A nanobody against an adenylate kinase family enzyme

The starting design is a 117-residue nanobody that sits against a Bacillaceae enzyme of the adenylate kinase family, touching it with all three CDR loops and part of its framework. All structures and binding effects described here are computed, not measured.

Target sequence: MKKIIIVGSGGAGKSTLAQQLGDKLHIPVHHLDSYFWKPNWVSISREELVDIQLGLMQQDSWIVDGNYSGTLDLRLKQADTVIFLNYPTWRCLYGIVKRRIQYHNKTRPDMGEGCTEKLDMEFFKWVARFQKDKAPKLKRKIKAASHINYIELNSPKQTHNFLQHV

Starting design: QVQLAESGGGLVQPGGSLRLSCSASGGDFDIDFMGWYRQAPGKQRELVASISFEDGGKTNYADSVKGRFTISRDNVEKRVYLEMNNLKPEDTAVYYCNALTDDGEYWGQGTQVTVSS

In silico complex, binder last:
Amino acid sequence: MKKIIIVGSGGAGKSTLAQQLGDKLHIPVHHLDSYFWKPNWVSISREELVDIQLGLMQQDSWIVDGNYSGTLDLRLKQADTVIFLNYPTWRCLYGIVKRRIQYHNKTRPDMGEGCTEKLDMEFFKWVARFQKDKAPKLKRKIKAASHINYIELNSPKQTHNFLQHV
Amino acid sequence: QVQLAESGGGLVQPGGSLRLSCSASGGDFDIDFMGWYRQAPGKQRELVASISFEDGGKTNYADSVKGRFTISRDNVEKRVYLEMNNLKPEDTAVYYCNALTDDGEYWGQGTQVTVSS
Repeated sequence: MKKIIIVGSGGAGKSTLAQQLGDKLHIPVHHLDSYFWKPNWVSISREELVDIQLGLMQQDSWIVDGNYSGTLDLRLKQADTVIFLNYPTWRCLYGIVKRRIQYHNKTRPDMGEGCTEKLDMEFFKWVARFQKDKAPKLKRKIKAASHINYIELNSPKQTHNFLQHV
Repeated sequence: QVQLAESGGGLVQPGGSLRLSCSASGGDFDIDFMGWYRQAPGKQRELVASISFEDGGKTNYADSVKGRFTISRDNVEKRVYLEMNNLKPEDTAVYYCNALTDDGEYWGQGTQVTVSS
């Protein structure tokens, strides 16, 4: 695999996986968030986003991370591999709850004295929307690209094992 | 078809504050970016601020508004906000909401912001 797309759940570690994979395979890594922001932009247009991505994908090998579904079809045409980082919602929620229990009624080092981490329904709803609303749509777009090697990683353990065996 | 609805414009004195709001609706679509542009009479439309709807929510601001304006988003409700503080007469313009989506690029009808003593 030489031309790799990484997509997936918000906050699941797409950029970290991209960097680790790029280091192992000796393939350049491109984080779309870094390329879509230039200091002198006077507008953001679809044509500019397309031009940036076409430029990146002219190379012989590349890893691109980021969903940006408005231009995903462009990336799918050029890639040989898609890695879908698709952790289940309960795993994200479990980790957040576990961290809150560990710091319950304690001040975190990065927070002011007397502050505690708070869970609310809006945060749970935000985490859940990817699995329900976005993951099926993303899978359909990927499956329409029949030439692509599809790799789905459903847990941090699977991701770790994947990285060890590349 | 995606529709953008702006609100929050108005008349304010110099040094005052306003909060603009924009909602995107009209079917099943994903947002890549939302933002605000403005156009003063006789001038070209210019970017004020934009925000990514991806992780991290990266923002971009025009130099003329840095430190005074703050853009924010609500991914669930598909909304973008612009908090405008320390408003100056040169901020007077029609402000337009913009969205880049997987269904296309869309614009609001605009909301007038007037800064005058």

Numbering runs sequentially along each chain and follows no antibody scheme. In CDR1, the binder's Phe33 lies against a hydrophobic patch formed by target Phe36, Trp37, Ile44, Leu49 and Tyr68, while its Asp32 hydrogen-bonds to the backbone of target Ser69 and Gly70. CDR2 reaches target Asn67 and Tyr68, and CDR3 rests on target Ile44 and Ser45. Binder Asp30 and Asp102 form salt bridges with a stretch of target lysines: Lys134, Lys137 and Lys141. Each new design is built on and compared with the baseline, the best design so far.

Q: Say we engineer D32V, F33K, S50F and E54Y into the binder. Gain, loss, or no real change in predicted binding?

A: A large predicted loss. The binder no longer has a reliable pose, so its new contacts are unknown. Valine cannot make Asp32's side-chain hydrogen bonds, and Lys33 would bring a charge to the target's hydrophobic patch. Either could hurt, but the four mutations cannot be separated. The starting design remains the baseline.

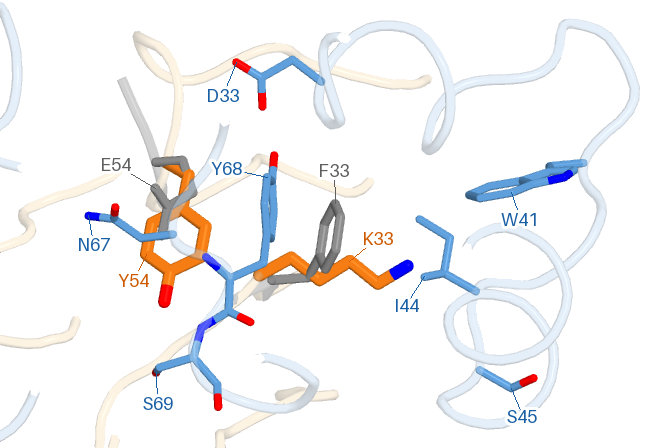
F33K and E54Y laid onto the starting pose near target Ile44, Asn67 and Tyr68, with old side chains gray, new ones orange and target residues blue. In every panel, a dashed line is a polar contact in that particular model; the text counts only contacts that most of the models share.

Q: D55G with L100I would impair recognition of the target. True?

A: Not true; recognition is predicted to improve. In CDR3, Ile100 keeps leucine's contacts with target Ile44 and Ser45 and adds Arg46 and Leu49, suggesting that its branching fits better. In CDR2, Gly55 gives up aspartate's contacts with target Gly10 and Gly11. Salt bridges shift too, with binder Asp30 losing its own and Asp28 gaining one to target Arg140. Either mutation could be responsible, and both enter the baseline.

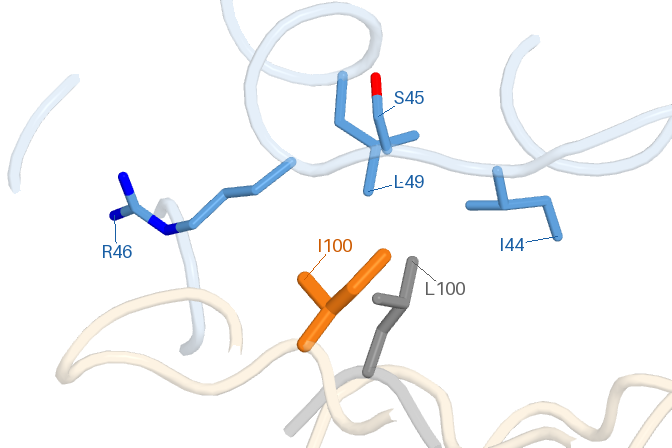
L100I beside target Ile44, Ser45, Arg46 and Leu49.

Q: How does predicted affinity change with F53A?

A: It falls, and Phe53 stays. This CDR2 residue hydrogen-bonds to target Trp126 through its backbone, as alanine also does, so the direct contact does not explain the drop. The effect may be indirect: binder Tyr37 loses its hydrogen bond to target Ile44, and binder Arg73 its salt bridge to target Glu122.

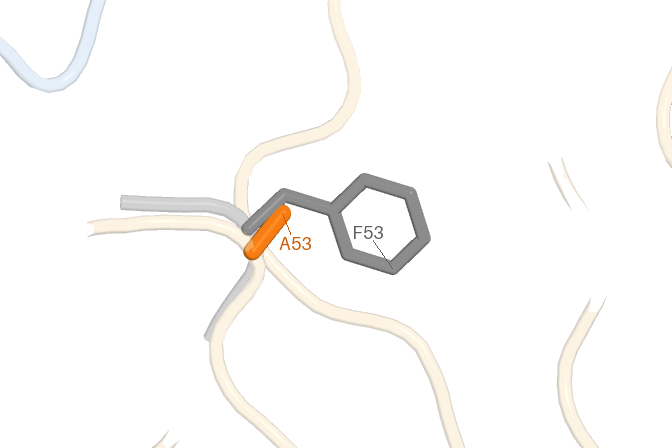
F53A, with no target residue near enough to draw.

Q: Suppose we introduce D30A, F33L, G56R and G104S. Is the prediction a gain, a loss, or no real change?

A: No real change in predicted binding. Ala30 drops the hydrogen bond to target Ser69, and Leu33 stays on the hydrophobic patch at Trp37 and Tyr68. Arg56 meets target Phe123 but brings its positive charge near target Arg99, while Ser104 makes no lasting contact. Gains and costs may cancel. The baseline stands.

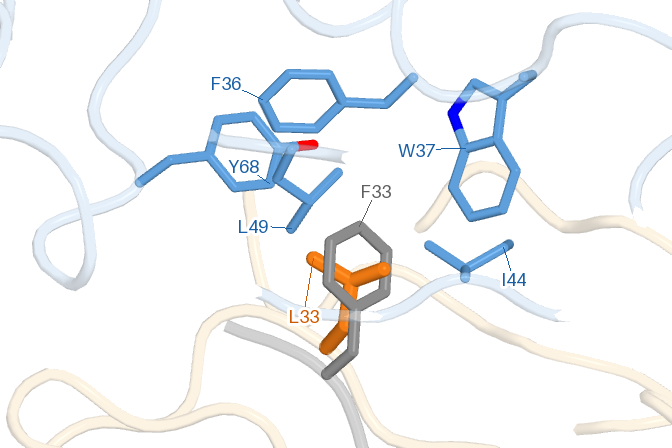
F33L among target Phe36, Trp37, Ile44, Leu49 and Tyr68.

Q: S50F on its own would impair recognition. True?

A: Not true; predicted recognition stays steady. Serine at this CDR2 position only grazes target Ile44, whereas phenylalanine settles against it. That may be offset in the framework, where Tyr37 loses contact with target Ser43 and Asn60 loses its hydrogen bond to target Trp41. The mutation is set aside.

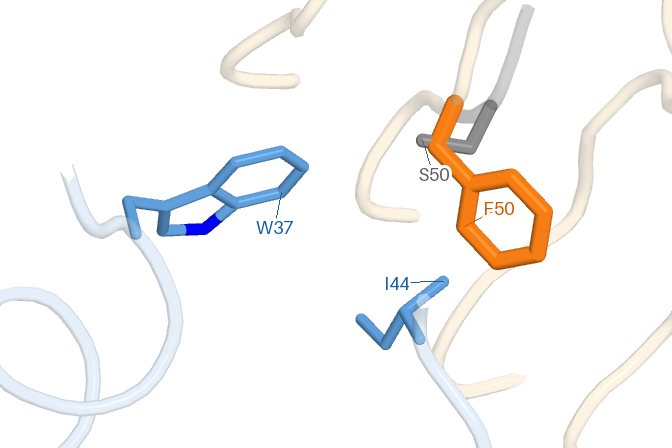
S50F next to target Trp37 and Ile44.

Q: What happens to predicted affinity with D28K, F33V, G55M and G104D?

A: It falls sharply, and none is kept. Lys28 replaces salt bridges to target Lys137 and Arg140 with a like charge. The small Val33 touches target Trp37 but loses Phe36, Leu49 and Tyr68. These plausible costs seem to outweigh anything Met55 gains against target Gly10, Phe123 and Trp126. Binder position 104 remains at the margin of the interface.

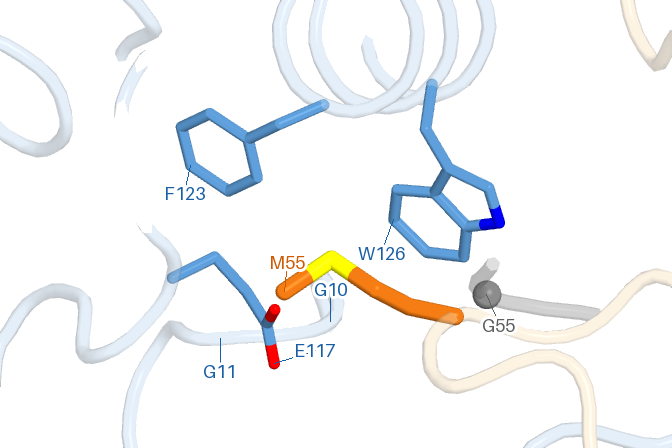
G55M near target Gly10, Phe123 and Trp126.

Q: Say we make F29L. Should we expect a gain, a loss, or no real change?

A: No real change is predicted. Both side chains at this CDR1 position only brush target Lys137, so there seems to be little at stake. The baseline keeps Phe29.

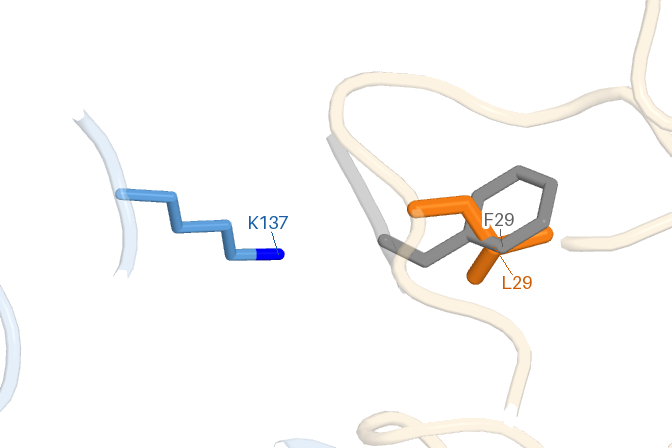
F29L near target Lys137.

Q: D32P with F53W would impair recognition. True?

A: True; predicted recognition is badly impaired, and no dependable pose emerges. Proline removes the carboxylate that bonds to the backbone of target Ser69 and Gly70, and may distort CDR1. The bulkier Trp53 could also contribute. Neither is carried forward.

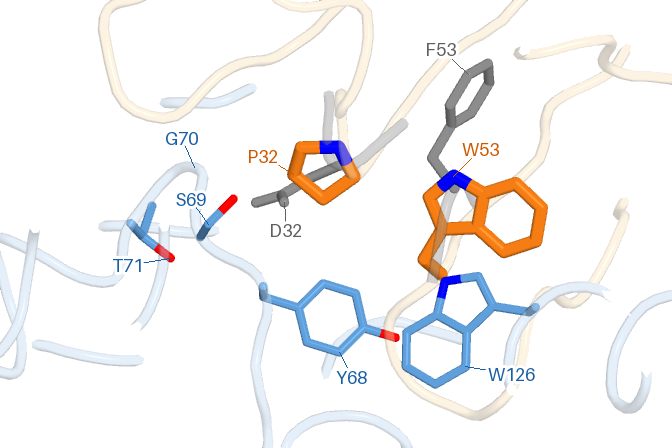
D32P and F53W laid onto the baseline pose, with target Tyr68, Ser69, Gly70 and Trp126.

Q: How does predicted affinity respond to D30E and F33D?

A: It drops steeply, leaving the baseline as it is. Glu30 trades a hydrogen bond with target Ser69 for salt bridges to Lys134 and Lys137. Asp33 still touches target Phe36 but loses Leu49 and Tyr68. The likelier cost is at position 33, since a carboxylate on a hydrophobic surface sheds water and gets little back.

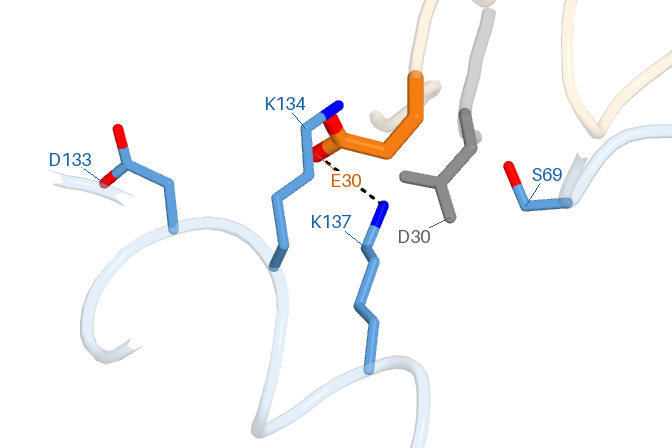
D30E with target Ser69, Lys134 and Lys137.

Q: Say we build in S52Y, G56R, K58E and T59Y. Gain, loss, or no real change?

A: A large predicted loss. These CDR2 mutations add contacts: Tyr52 with target Trp37 and Tyr68, Arg56 with target Phe123, and Tyr59 with target Leu119. Glu58 stays on target Trp37, as lysine does. However, binder Asp30 and Tyr37 lose their hydrogen bonds to target Ser69 and Ile44, respectively, so the extra bulk may be unseating the binder. All four are dropped.

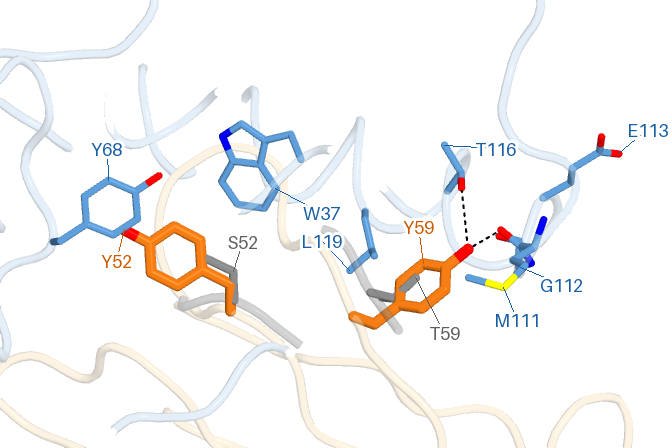
T59Y and S52Y with target Trp37, Tyr68 and Leu119.

Q: Combining F33I, S50F, S52G and E105D would impair recognition. True?

A: Not true; modelled recognition improves, and all four join the baseline. Ile33 exchanges phenylalanine's contacts for target Trp37 and Ile44. Phe50 lies against target Trp37, Trp41 and Ile44, Gly52 hardly touches the target, and Asp105 preserves glutamate's contacts with target Ser45 and Arg46. Since S50F alone makes no real difference, the smaller neighbours may be giving its ring room to fit, though no single mutation can take the credit.

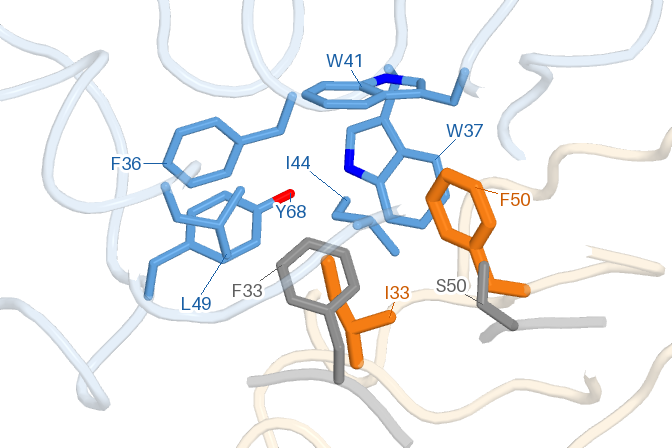
F33I and S50F among target Trp37, Trp41, Ile44 and Tyr68.

Q: What do D32L and G104T do to predicted affinity?

A: It falls a long way, and the binder cannot be placed with confidence. Leucine is close to aspartate in shape but cannot replace its hydrogen bonds to target Ser69 and Gly70. Gly104 only skims target Arg46, which makes position 32 the stronger suspect, although threonine could strain CDR3. The baseline is unchanged.

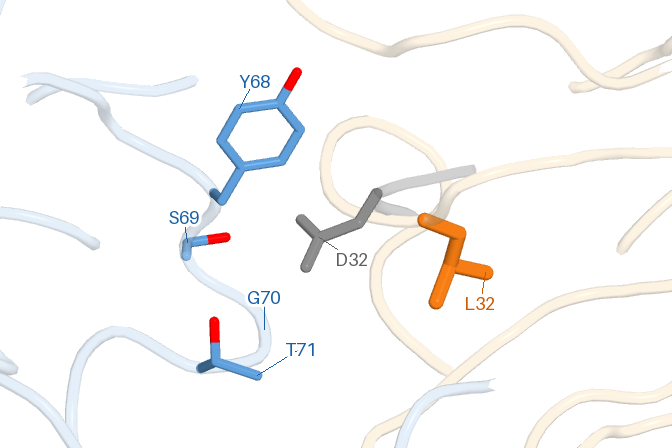
D32L laid onto the baseline pose beside target Tyr68, Ser69, Gly70 and Thr71.

Q: Suppose we add D28G, I51D, G52F and G57T. Gain, loss, or no real change?

A: A large loss is predicted, so none is retained. Phe52 reaches target Phe36, Trp37 and Tyr68, and Thr57 finds target Leu119, while Gly28 and Asp51 lose what faint contact those positions have. Binder Ile33 comes off target Trp37, again suggesting crowding by a ring at position 52. Position 51 usually faces a nanobody's core, so a charge there may also disturb the fold.

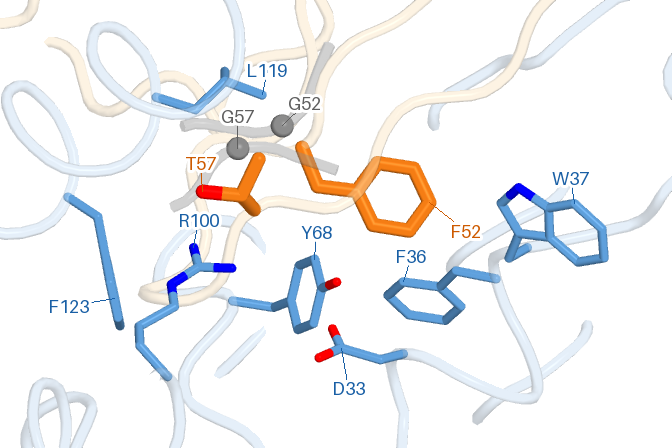
G52F and G57T with target Phe36, Trp37, Tyr68 and Leu119.

Q: G52A would impair recognition. True?

A: Not true; computed recognition holds steady. The added methyl group makes firmer contact with target Trp37, while binder Phe53 loses its backbone hydrogen bond to target Trp126. A small side chain appears to fit without clear benefit, and Gly52 stays.

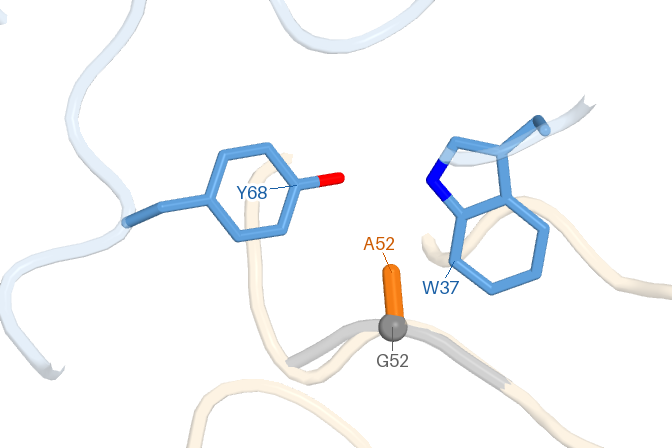
G52A beside target Trp37 and Tyr68.

Q: What change in predicted affinity results from F53L?

A: Predicted affinity rises, and Leu53 enters the baseline. The backbone hydrogen bond to target Trp126 is the same as before, so local contacts offer no explanation. Farther away, binder Asp30 takes over the salt bridge to target Lys141 from Asp102, and binder Arg73 meets target Glu122. Given alanine's poorer showing, the loop may prefer a moderately large hydrophobic residue here.

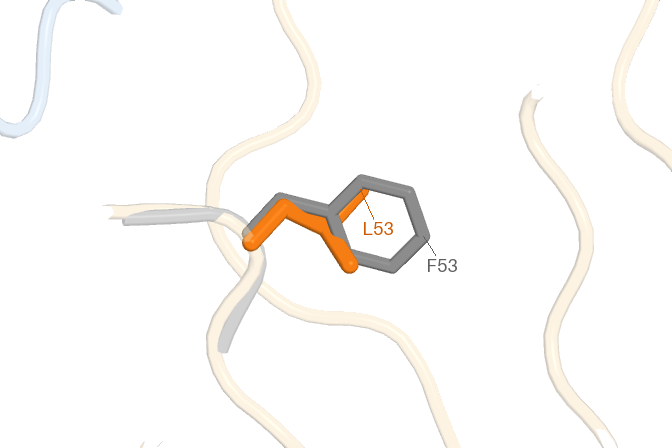
F53L, with no target residue within drawing range.

Q: Say we engineer in F50L and G55E. Gain, loss, or no real change?

A: No real change in predicted binding. Leu50 covers target Trp37 and Ile44, as phenylalanine does. Glu55 reaches beyond glycine to lie against target Gly10, Phe123 and Trp126 and form a salt bridge with Lys14. The cost of partly burying its charge may cancel that benefit. Neither mutation is adopted.

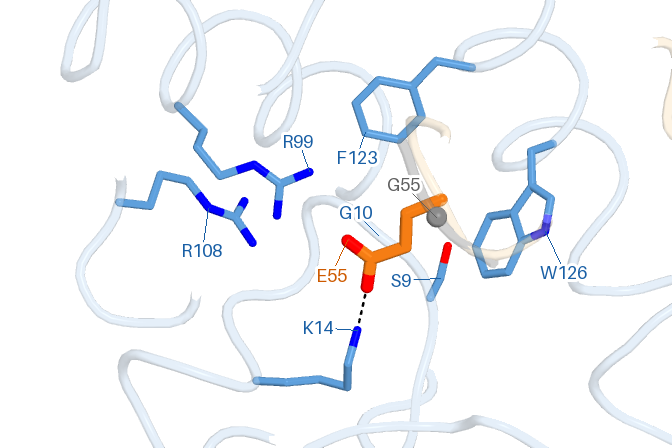
G55E among target Gly10, Lys14, Phe123 and Trp126.

The best design overall carries F33I, S50F, S52G, F53L, D55G, L100I and E105D. It is predicted to bind far better than the start, with a confidently modelled interface.

Final design: QVQLAESGGGLVQPGGSLRLSCSASGGDFDIDIMGWYRQAPGKQRELVAFIGLEGGGKTNYADSVKGRFTISRDNVEKRVYLEMNNLKPEDTAVYYCNAITDDGDYWGQGTQVTVSS

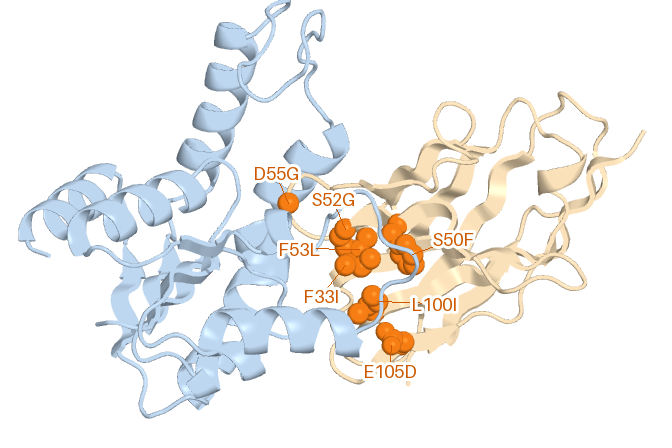
The final complex, with the target pale blue, the binder pale orange and side chains that differ from the start as orange spheres.

The predictions favor a binder that covers target Trp37 and the stretch from Ile44 to Leu49 with hydrophobic side chains. Here those are Ile33, Phe50 and Ile100, supported by framework Tyr37 and Leu47. They go with a small residue at binder position 52 and leucine at 53. Around that core, the favored contacts are polar: Asp32 on the backbone of target Ser69 and Gly70, Asp105 on the backbone of target Arg46, and acidic residues at 28, 30 and 54 facing the target's lysines.

The same predictions argue against replacing binder Asp32, putting a charge at 33, or placing an aromatic ring at 52, although each of these warnings comes from designs with several mutations. Trimming position 53 to alanine is unfavorable even alone. Added contacts are no guarantee of better predicted binding, especially when they displace hydrogen bonds already in place.